# Designing a minibinder against TnpV

How can a small protein grip a surface where oily side chains lie among charged ones? It must cover the hydrophobic patches without stranding a charge away from water. That is the problem on this largely helical face of TnpV, from Bacillaceae, and our binder has 93 residues to solve it. All structures and binding changes here come from computation, and none was confirmed by measurement.

Target sequence: MKNTLTYFKNKKGQLIPEIQTSNDPKYARPLGKWGKMALKYLQETNPIRFMELQMNGTLQEKMHKINDQAADKFLLIFDQLVEKDPAPITEDVLVKTRHLNHLKLQAEEFVRNEIYESLASQIPNDPY

Starting binder: SALVRFFRDFIKDIYNRMKEEEEEEEEEDEEEEEELLEKAQEAAEEFAESLFNDDDDDDVEVEIEAELDDDGIINAKLIIRVNGHVYEQRQRQ

A model of the two together, with the target as the first chain:
Amino acid sequence: MKNTLTYFKNKKGQLIPEIQTSNDPKYARPLGKWGKMALKYLQETNPIRFMELQMNGTLQEKMHKINDQAADKFLLIFDQLVEKDPAPITEDVLVKTRHLNHLKLQAEEFVRNEIYESLASQIPNDPY
Amino acid sequence: SALVRFFRDFIKDIYNRMKEEEEEEEEEDEEEEEELLEKAQEAAEEFAESLFNDDDDDDVEVEIEAELDDDGIINAKLIIRVNGHVYEQRQRQ
Repeated sequence: MKNTLTYFKNKKGQLIPEIQTSNDPKYARPLGKWGKMALKYLQETNPIRFMELQMNGTLQEKMHKINDQAADKFLLIFDQLVEKDPAPITEDVLVKTRHLNHLKLQAEEFVRNEIYESLASQIPNDPY
Repeated sequence: SALVRFFRDFIKDIYNRMKEEEEEEEEEDEEEEEELLEKAQEAAEEFAESLFNDDDDDDVEVEIEAELDDDGIINAKLIIRVNGHVYEQRQRQ
């Protein structure tokens, strides 16, 4: 069972074959916002680790695991926030929307910080 | 789940309002309860999609399934699909 080659375009406009180091179709789907956030953070803060994961073929697997765990955690935290601070009982949908959006942003901040802490703590390159 | 309870109550409020309007208008044509429930579910799904679908390019689909039983209690299940991955929460009583 063989995947077709995929290509990316470099800055010179050349099509370069992408080396596919994982054939698990479970990870062929696009990353969600949490996984994209994690990927960007990893590239910006630890480009050597980013390259290691890309070359050893585990980058997509790790980013999807982070994405899925973060999405599950977000729903858990959001649900906990709504339980502690329920939406007002009103017929005004805008009031409900503003309340829920406020709690959603709090849950997102929590999950974003947890992703960043997790990625930072997985830098085991203590030279000693 | 507090989120599922919120959407269950949202659906219940919409369903009850539509049922009251039908009775107040004294129409002989009665819409089936299942049809009114479907309309309420669609309204709740639209609200949930506006809540969960940020400005990002994620493909977010929200489905809320609710049921009526003999006591009028609506059990609800929230299904959020993001780029093909499914997140599910349930309310059972």

Mutations are always in the binder, and TnpV residues are labelled "target".

## Candidate 1

Q: A2, in helix 1, touches target V82 and E83 and hydrogen-bonds through its backbone to target D79. F52, in helix 2, rests on target F74, L75 and F78. Would A2L/F52V be predicted to mature affinity?

A: No, predicted affinity erodes sharply, and no reliable binding pose emerges. Leucine may crowd its site, or valine may leave the hydrophobic patch underfilled.

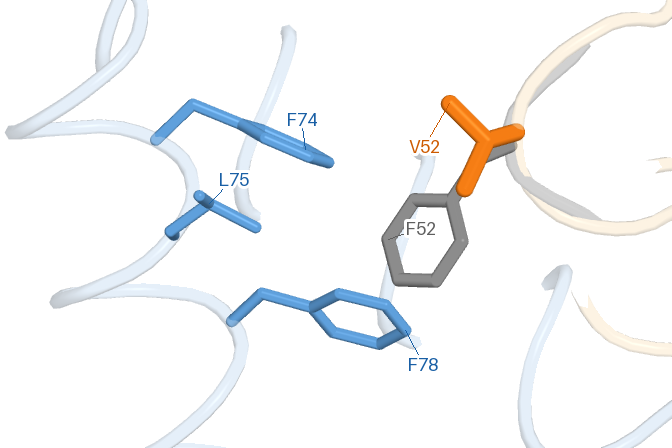
F52V overlaid on the earlier pose near target F74, L75 and F78, with the old side chain gray, the new orange and target residues blue. Only one of the repeated predictions is pictured each time, with dashes for its possible hydrogen bonds; a bond that most other predictions lack is treated as absent in the text.

## Candidate 2

Q: L51, in helix 2, packs against target F78, L100 and N101. Y87, in strand 3, covers target A71, D72 and L75. True or false: L51H/Y87M would outperform the best design so far in predicted binding.

A: False, it is expected to underperform badly, with its placement uncertain. Polar histidine may suit the oily site poorly, though losing the tyrosine could also matter.

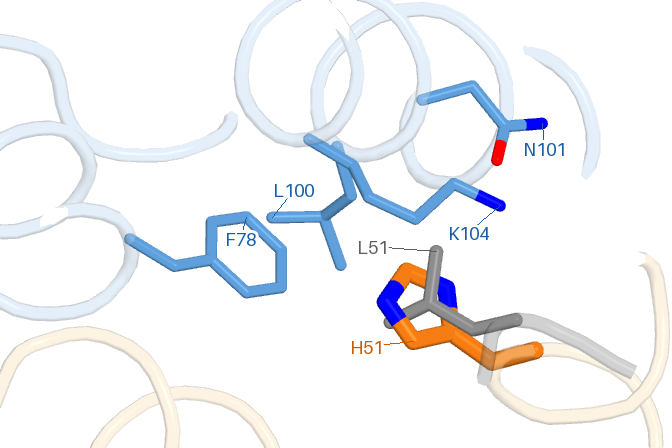
L51H overlaid on the earlier pose near target F78, L100 and K104.

## Candidate 3

Q: S1, at the chain's tip, hydrogen-bonds to target D79, and A2 lies against target V82 and E83. Is S1G/A2R predicted to bind worse than the best design so far?

A: Yes, far worse, and without a trustworthy pose. Despite the nearby acids, arginine may be too bulky, and glycine removes serine's hydroxyl.

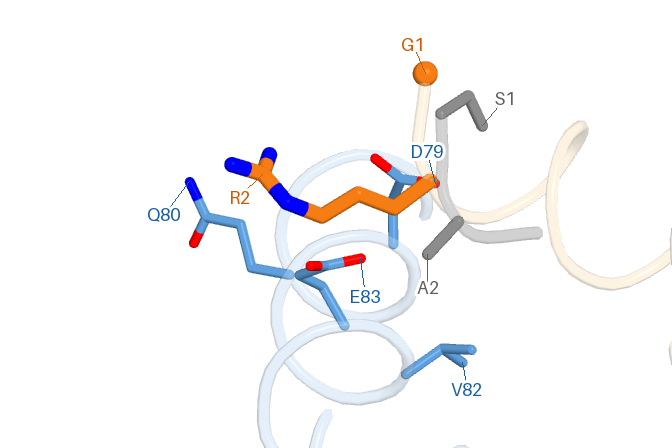
S1G/A2R near target D79, V82 and E83.

## Candidate 4

Q: S1 bonds to target D79, while Q89, in strand 3, grazes target L75 and D79. Tell me whether S1R/Q89R leaves modelled binding better or worse.

A: Much worse. R1 only brushes target D79, and R89 only brushes target L75. A new salt bridge from binder D13 to target K96 appears, but apparently cannot offset the changes, including the lost hydrogen bond.

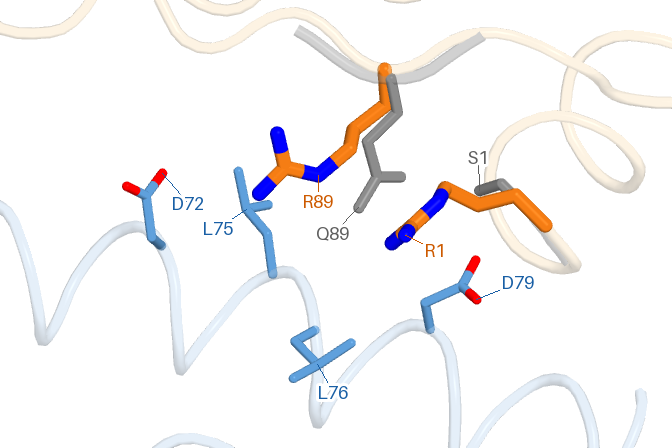
S1R/Q89R near target L75 and D79.

## Candidate 5

Q: L51 sits against target F78 and L100, and Q89 skims target L75 and D79. Does L51Q/Q89I show enhanced predicted affinity?

A: No, it is greatly diminished, and the binder cannot be placed with confidence. A polar amide at the hydrophobic 51 site is a plausible cause, though Q89I may contribute.

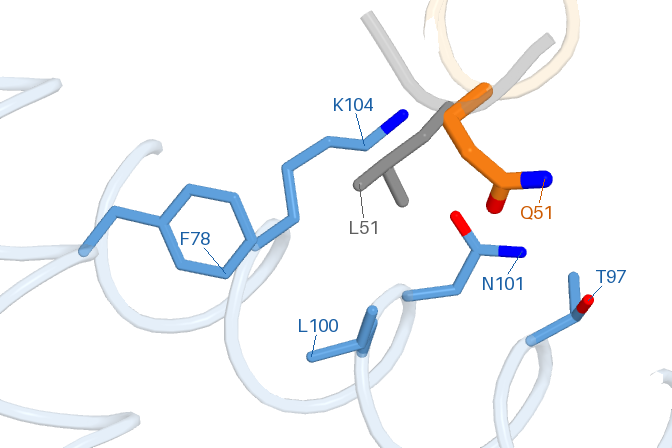
L51Q overlaid on the earlier pose near target F78, L100 and N101.

## Candidate 6

Q: R17, in helix 1, grazes target E91. Besides its packing, L51 makes a backbone hydrogen bond to target K104. Would R17Q/L51M likely compromise the modelled hold?

A: Yes, it likely would. Q17 makes no lasting contact. M51 keeps the bond and packs on target F78, L100 and K104, but loses target N101. Flexible methionine may fit less snugly than branched leucine.

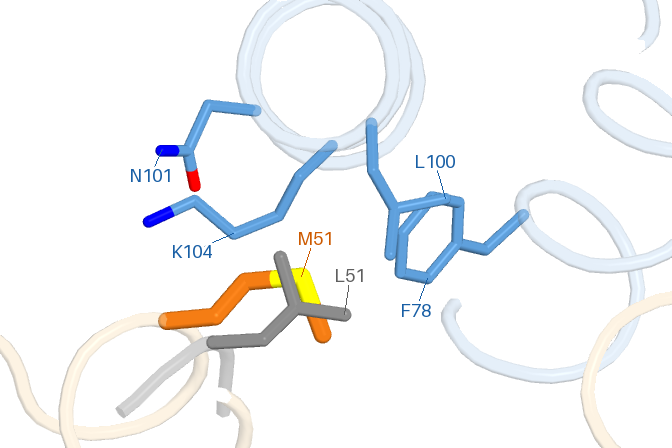
L51M near target F78, L100 and K104.

## Candidate 7

Q: F6, in helix 1, touches target A87, K96 and L100. D56, in a loop, brushes target K33. Would F6M/D56E count as affinity-maturing in the prediction?

A: No, predicted affinity stays about flat, so the starting design remains. M6 keeps only target L100, and E56 has no regular partner. Hydrophobic contact with that leucine may be enough.

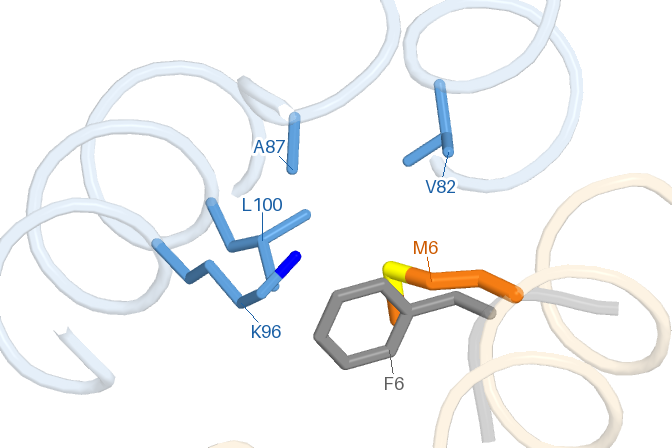
F6M near target A87, K96 and L100.

## Candidate 8

Q: F6 again begins on target A87, K96 and L100, with R17 just reaching target E91. True or false: F6L/R17E is expected to outperform the best design so far.

A: False, the two roughly tie, and neither mutation is kept. L6 touches only target L100, and E17 disengages. This suggests that neither the ring at 6 nor the positive charge at 17 is essential.

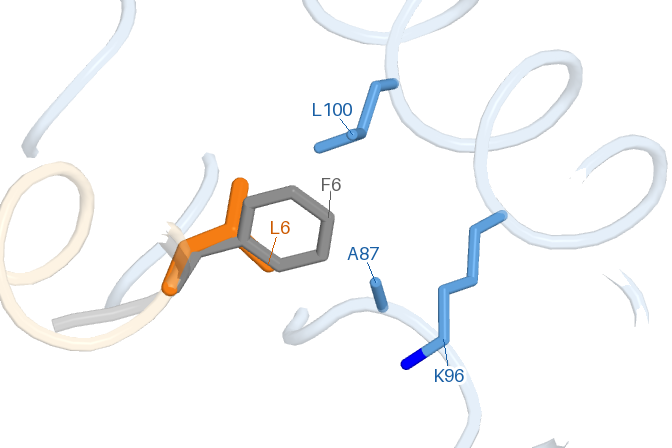
F6L near target A87, K96 and L100.

## Candidate 9

Q: F47, in helix 2, packs on target V93, T97 and L100. Loop residue D57 has no lasting contact. Is F47Y/D57Q predicted to be the worse binder?

A: No, it is predicted to be better, and both mutations carry forward. Y47 keeps target V93 and hydrogen-bonds to target T97, while Q57 settles against target K33. Binder D54 also no longer lies close to the like-charged target E108. Tyrosine's hydroxyl plausibly suits this partly polar spot, but either mutation could explain the gain.

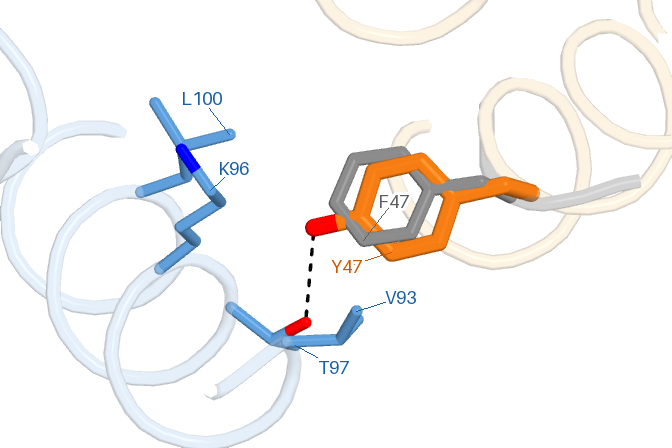
F47Y near target V93, T97 and L100.

## Candidate 10

Q: Loop residue D58 packs against target K33 and hydrogen-bonds to its backbone. E88, in strand 3, touches target L75. Does D58T/E88I leave computed binding better or worse?

A: Worse. T58 merely grazes target G32 and K33, and I88 loses contact. Binder D54 gains a salt bridge to target K33 but nears target E108 again. Losing the aspartate's hydrogen bond may loosen the loop.

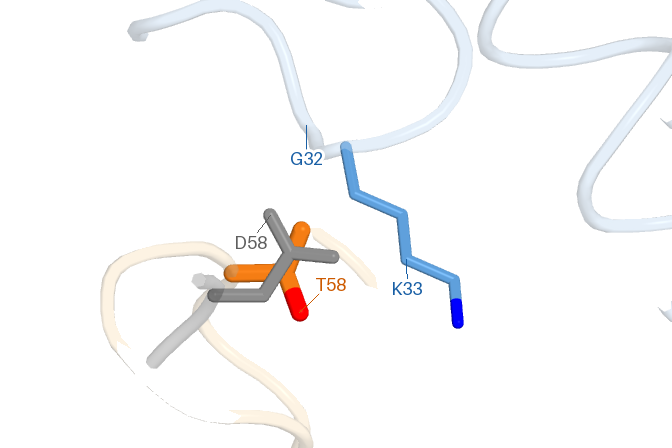
D58T near target G32 and K33.

## Candidate 11

Q: L51 covers target F78 and L100, and F52 covers target F74, L75 and F78. Is enhanced affinity predicted for L51W/F52Y?

A: No, it is strongly diminished. W51 gains a hydrogen bond to target N101 but leaves target L100, and Y52 loses target L75 and F78. The larger side chains probably disrupt hydrophobic packing that new polar bonds cannot replace.

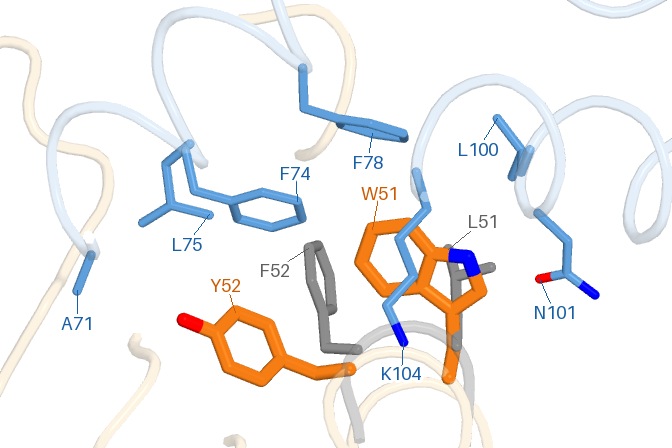
L51W/F52Y near target F74, F78, L100 and N101.

## Candidate 12

Q: L3, in helix 1, packs on target F78 and D79. Y47 touches target V93 and bonds to target T97. Would L3R/Y47I be expected to weaken the hold?

A: Yes, severely, and no dependable pose is found. Arginine puts a charge beside an aromatic patch and isoleucine lacks the hydroxyl, so either could be responsible.

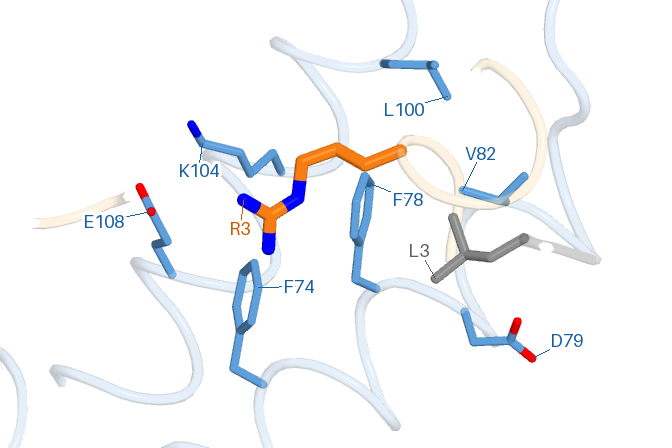
L3R overlaid on the earlier pose near target F78, D79 and V82.

## Candidate 13

Q: L51 rests on target F78 and L100, and Q57 on target K33. Would L51W/Q57S mature the predicted affinity?

A: No, it erodes it heavily. W51 again bonds to target N101 and leaves target L100, while S57 only skims target K33 and K36. Binder S1 and L3 lose their hydrogen bonds to target D79. Two large losses with tryptophan suggest that its bulk shifts the binder out of position.

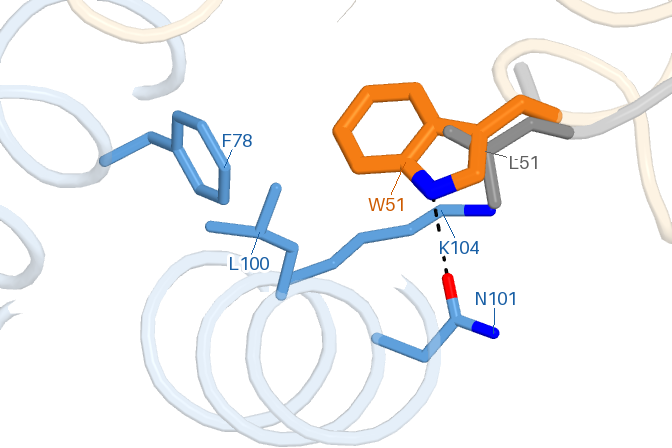
L51W near target F78, L100 and N101, with the old binder overlaid on the new pose.

## Candidate 14

Q: D13, in helix 1, has no steady partner. H85, in strand 3, touches target R29. True or false: D13I/H85K would beat the best design so far in modelled binding.

A: True, it is predicted to outperform it, and both mutations are kept. I13 packs on target V93, E91 and K96, and K85 forms a salt bridge with target D72. Binder F10 gains target T97, and Y47 regains target L100. A wider hydrophobic footprint and a matched charge could both help.

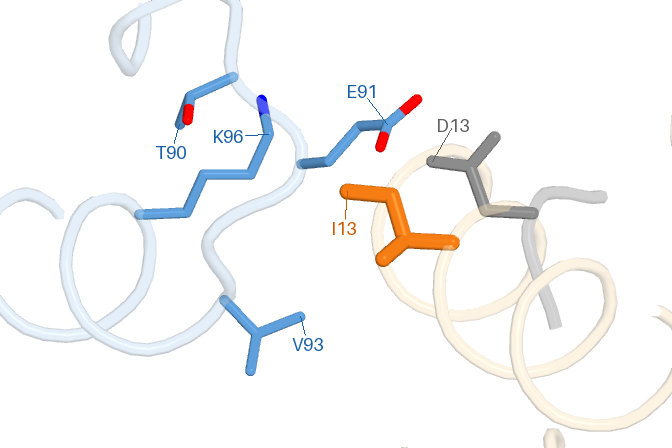
D13I near target E91, V93 and K96.

## Candidate 15

Q: F6 packs on target A87, K96 and L100, and Q89 brushes target L75 and D79. Is F6Y/Q89V expected to bind worse?

A: Yes, worse. Y6 keeps its packing and adds hydrogen bonds to the backbone of target K96 and T97. However, V89 loses contact, binder F10 leaves target T97, and Y47 loses a bond to target N101. Accommodating the hydroxyl may disturb these neighbours.

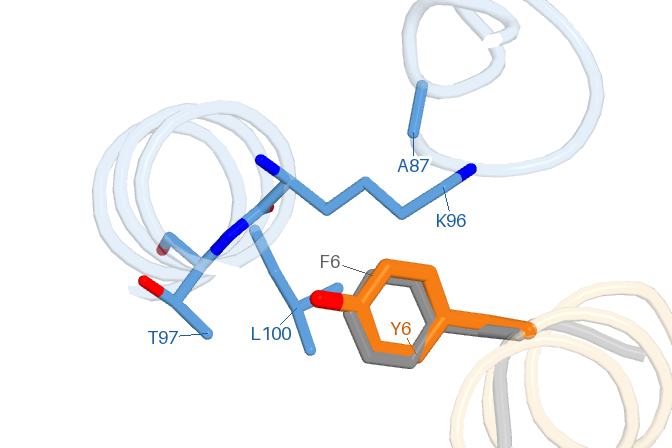
F6Y near target K96, T97 and L100, with the old binder overlaid on the new pose.

## Candidate 16

Q: A2 lies against target V82 and E83, and R17 grazes target E91. Does A2K/R17F leave predicted binding better or worse?

A: Far worse, with no convincing pose. Leucine, arginine and lysine at position 2 all accompany this result, which suggests limited room, although none was tried alone.

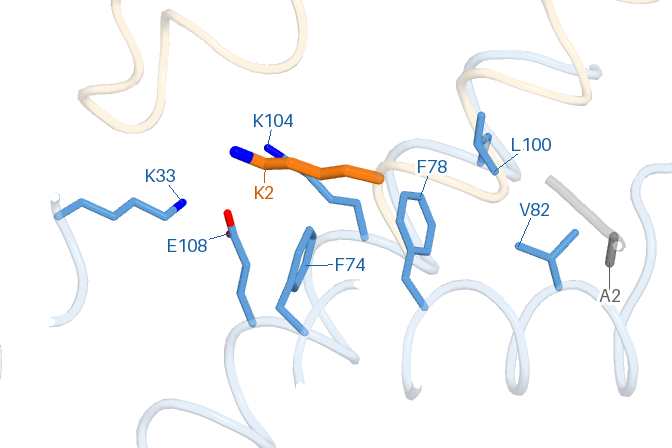
A2K overlaid on the earlier pose near target F78 and V82.

## What TnpV asks of a binder

The best design is candidate 14, carrying D13I/F47Y/D57Q/H85K. It is predicted to bind far better than the start, with a confidently modelled interface.

Final binder: SALVRFFRDFIKIIYNRMKEEEEEEEEEDEEEEEELLEKAQEAAEEYAESLFNDDDQDDVEVEIEAELDDDGIINAKLIIRVNGKVYEQRQRQ

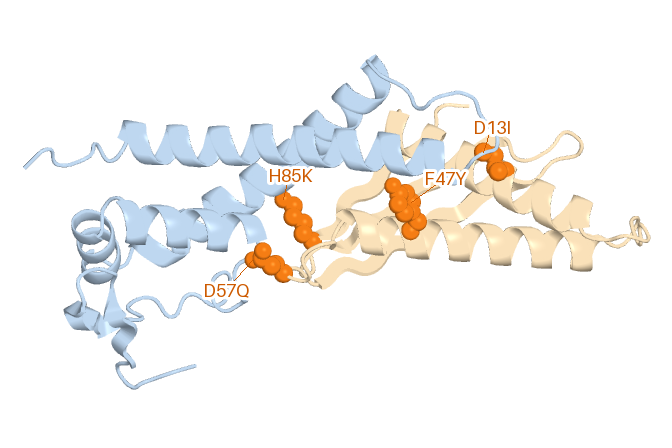
The final complex, with the target pale blue, the binder pale orange and side chains changed from the start as orange spheres.

The predictions favor a hydrophobic centre of binder L3, L51 and F52 around target F78, with serine at 1 bonding to target D79 and a small alanine at 2. Position 6 accepts phenylalanine, leucine or methionine against target L100. Isoleucine at 13 and tyrosine at 47 extend coverage over target V93 and T97.

At the rim, they favor binder Q57 and D58 against target K33, and K85 and Y87 against target D72. They disfavor long side chains at 1 and 2, polar or oversized ones at 51, and hydrogen bonds gained at the expense of packing. Because the mutations came in pairs, each single-position preference remains an inference.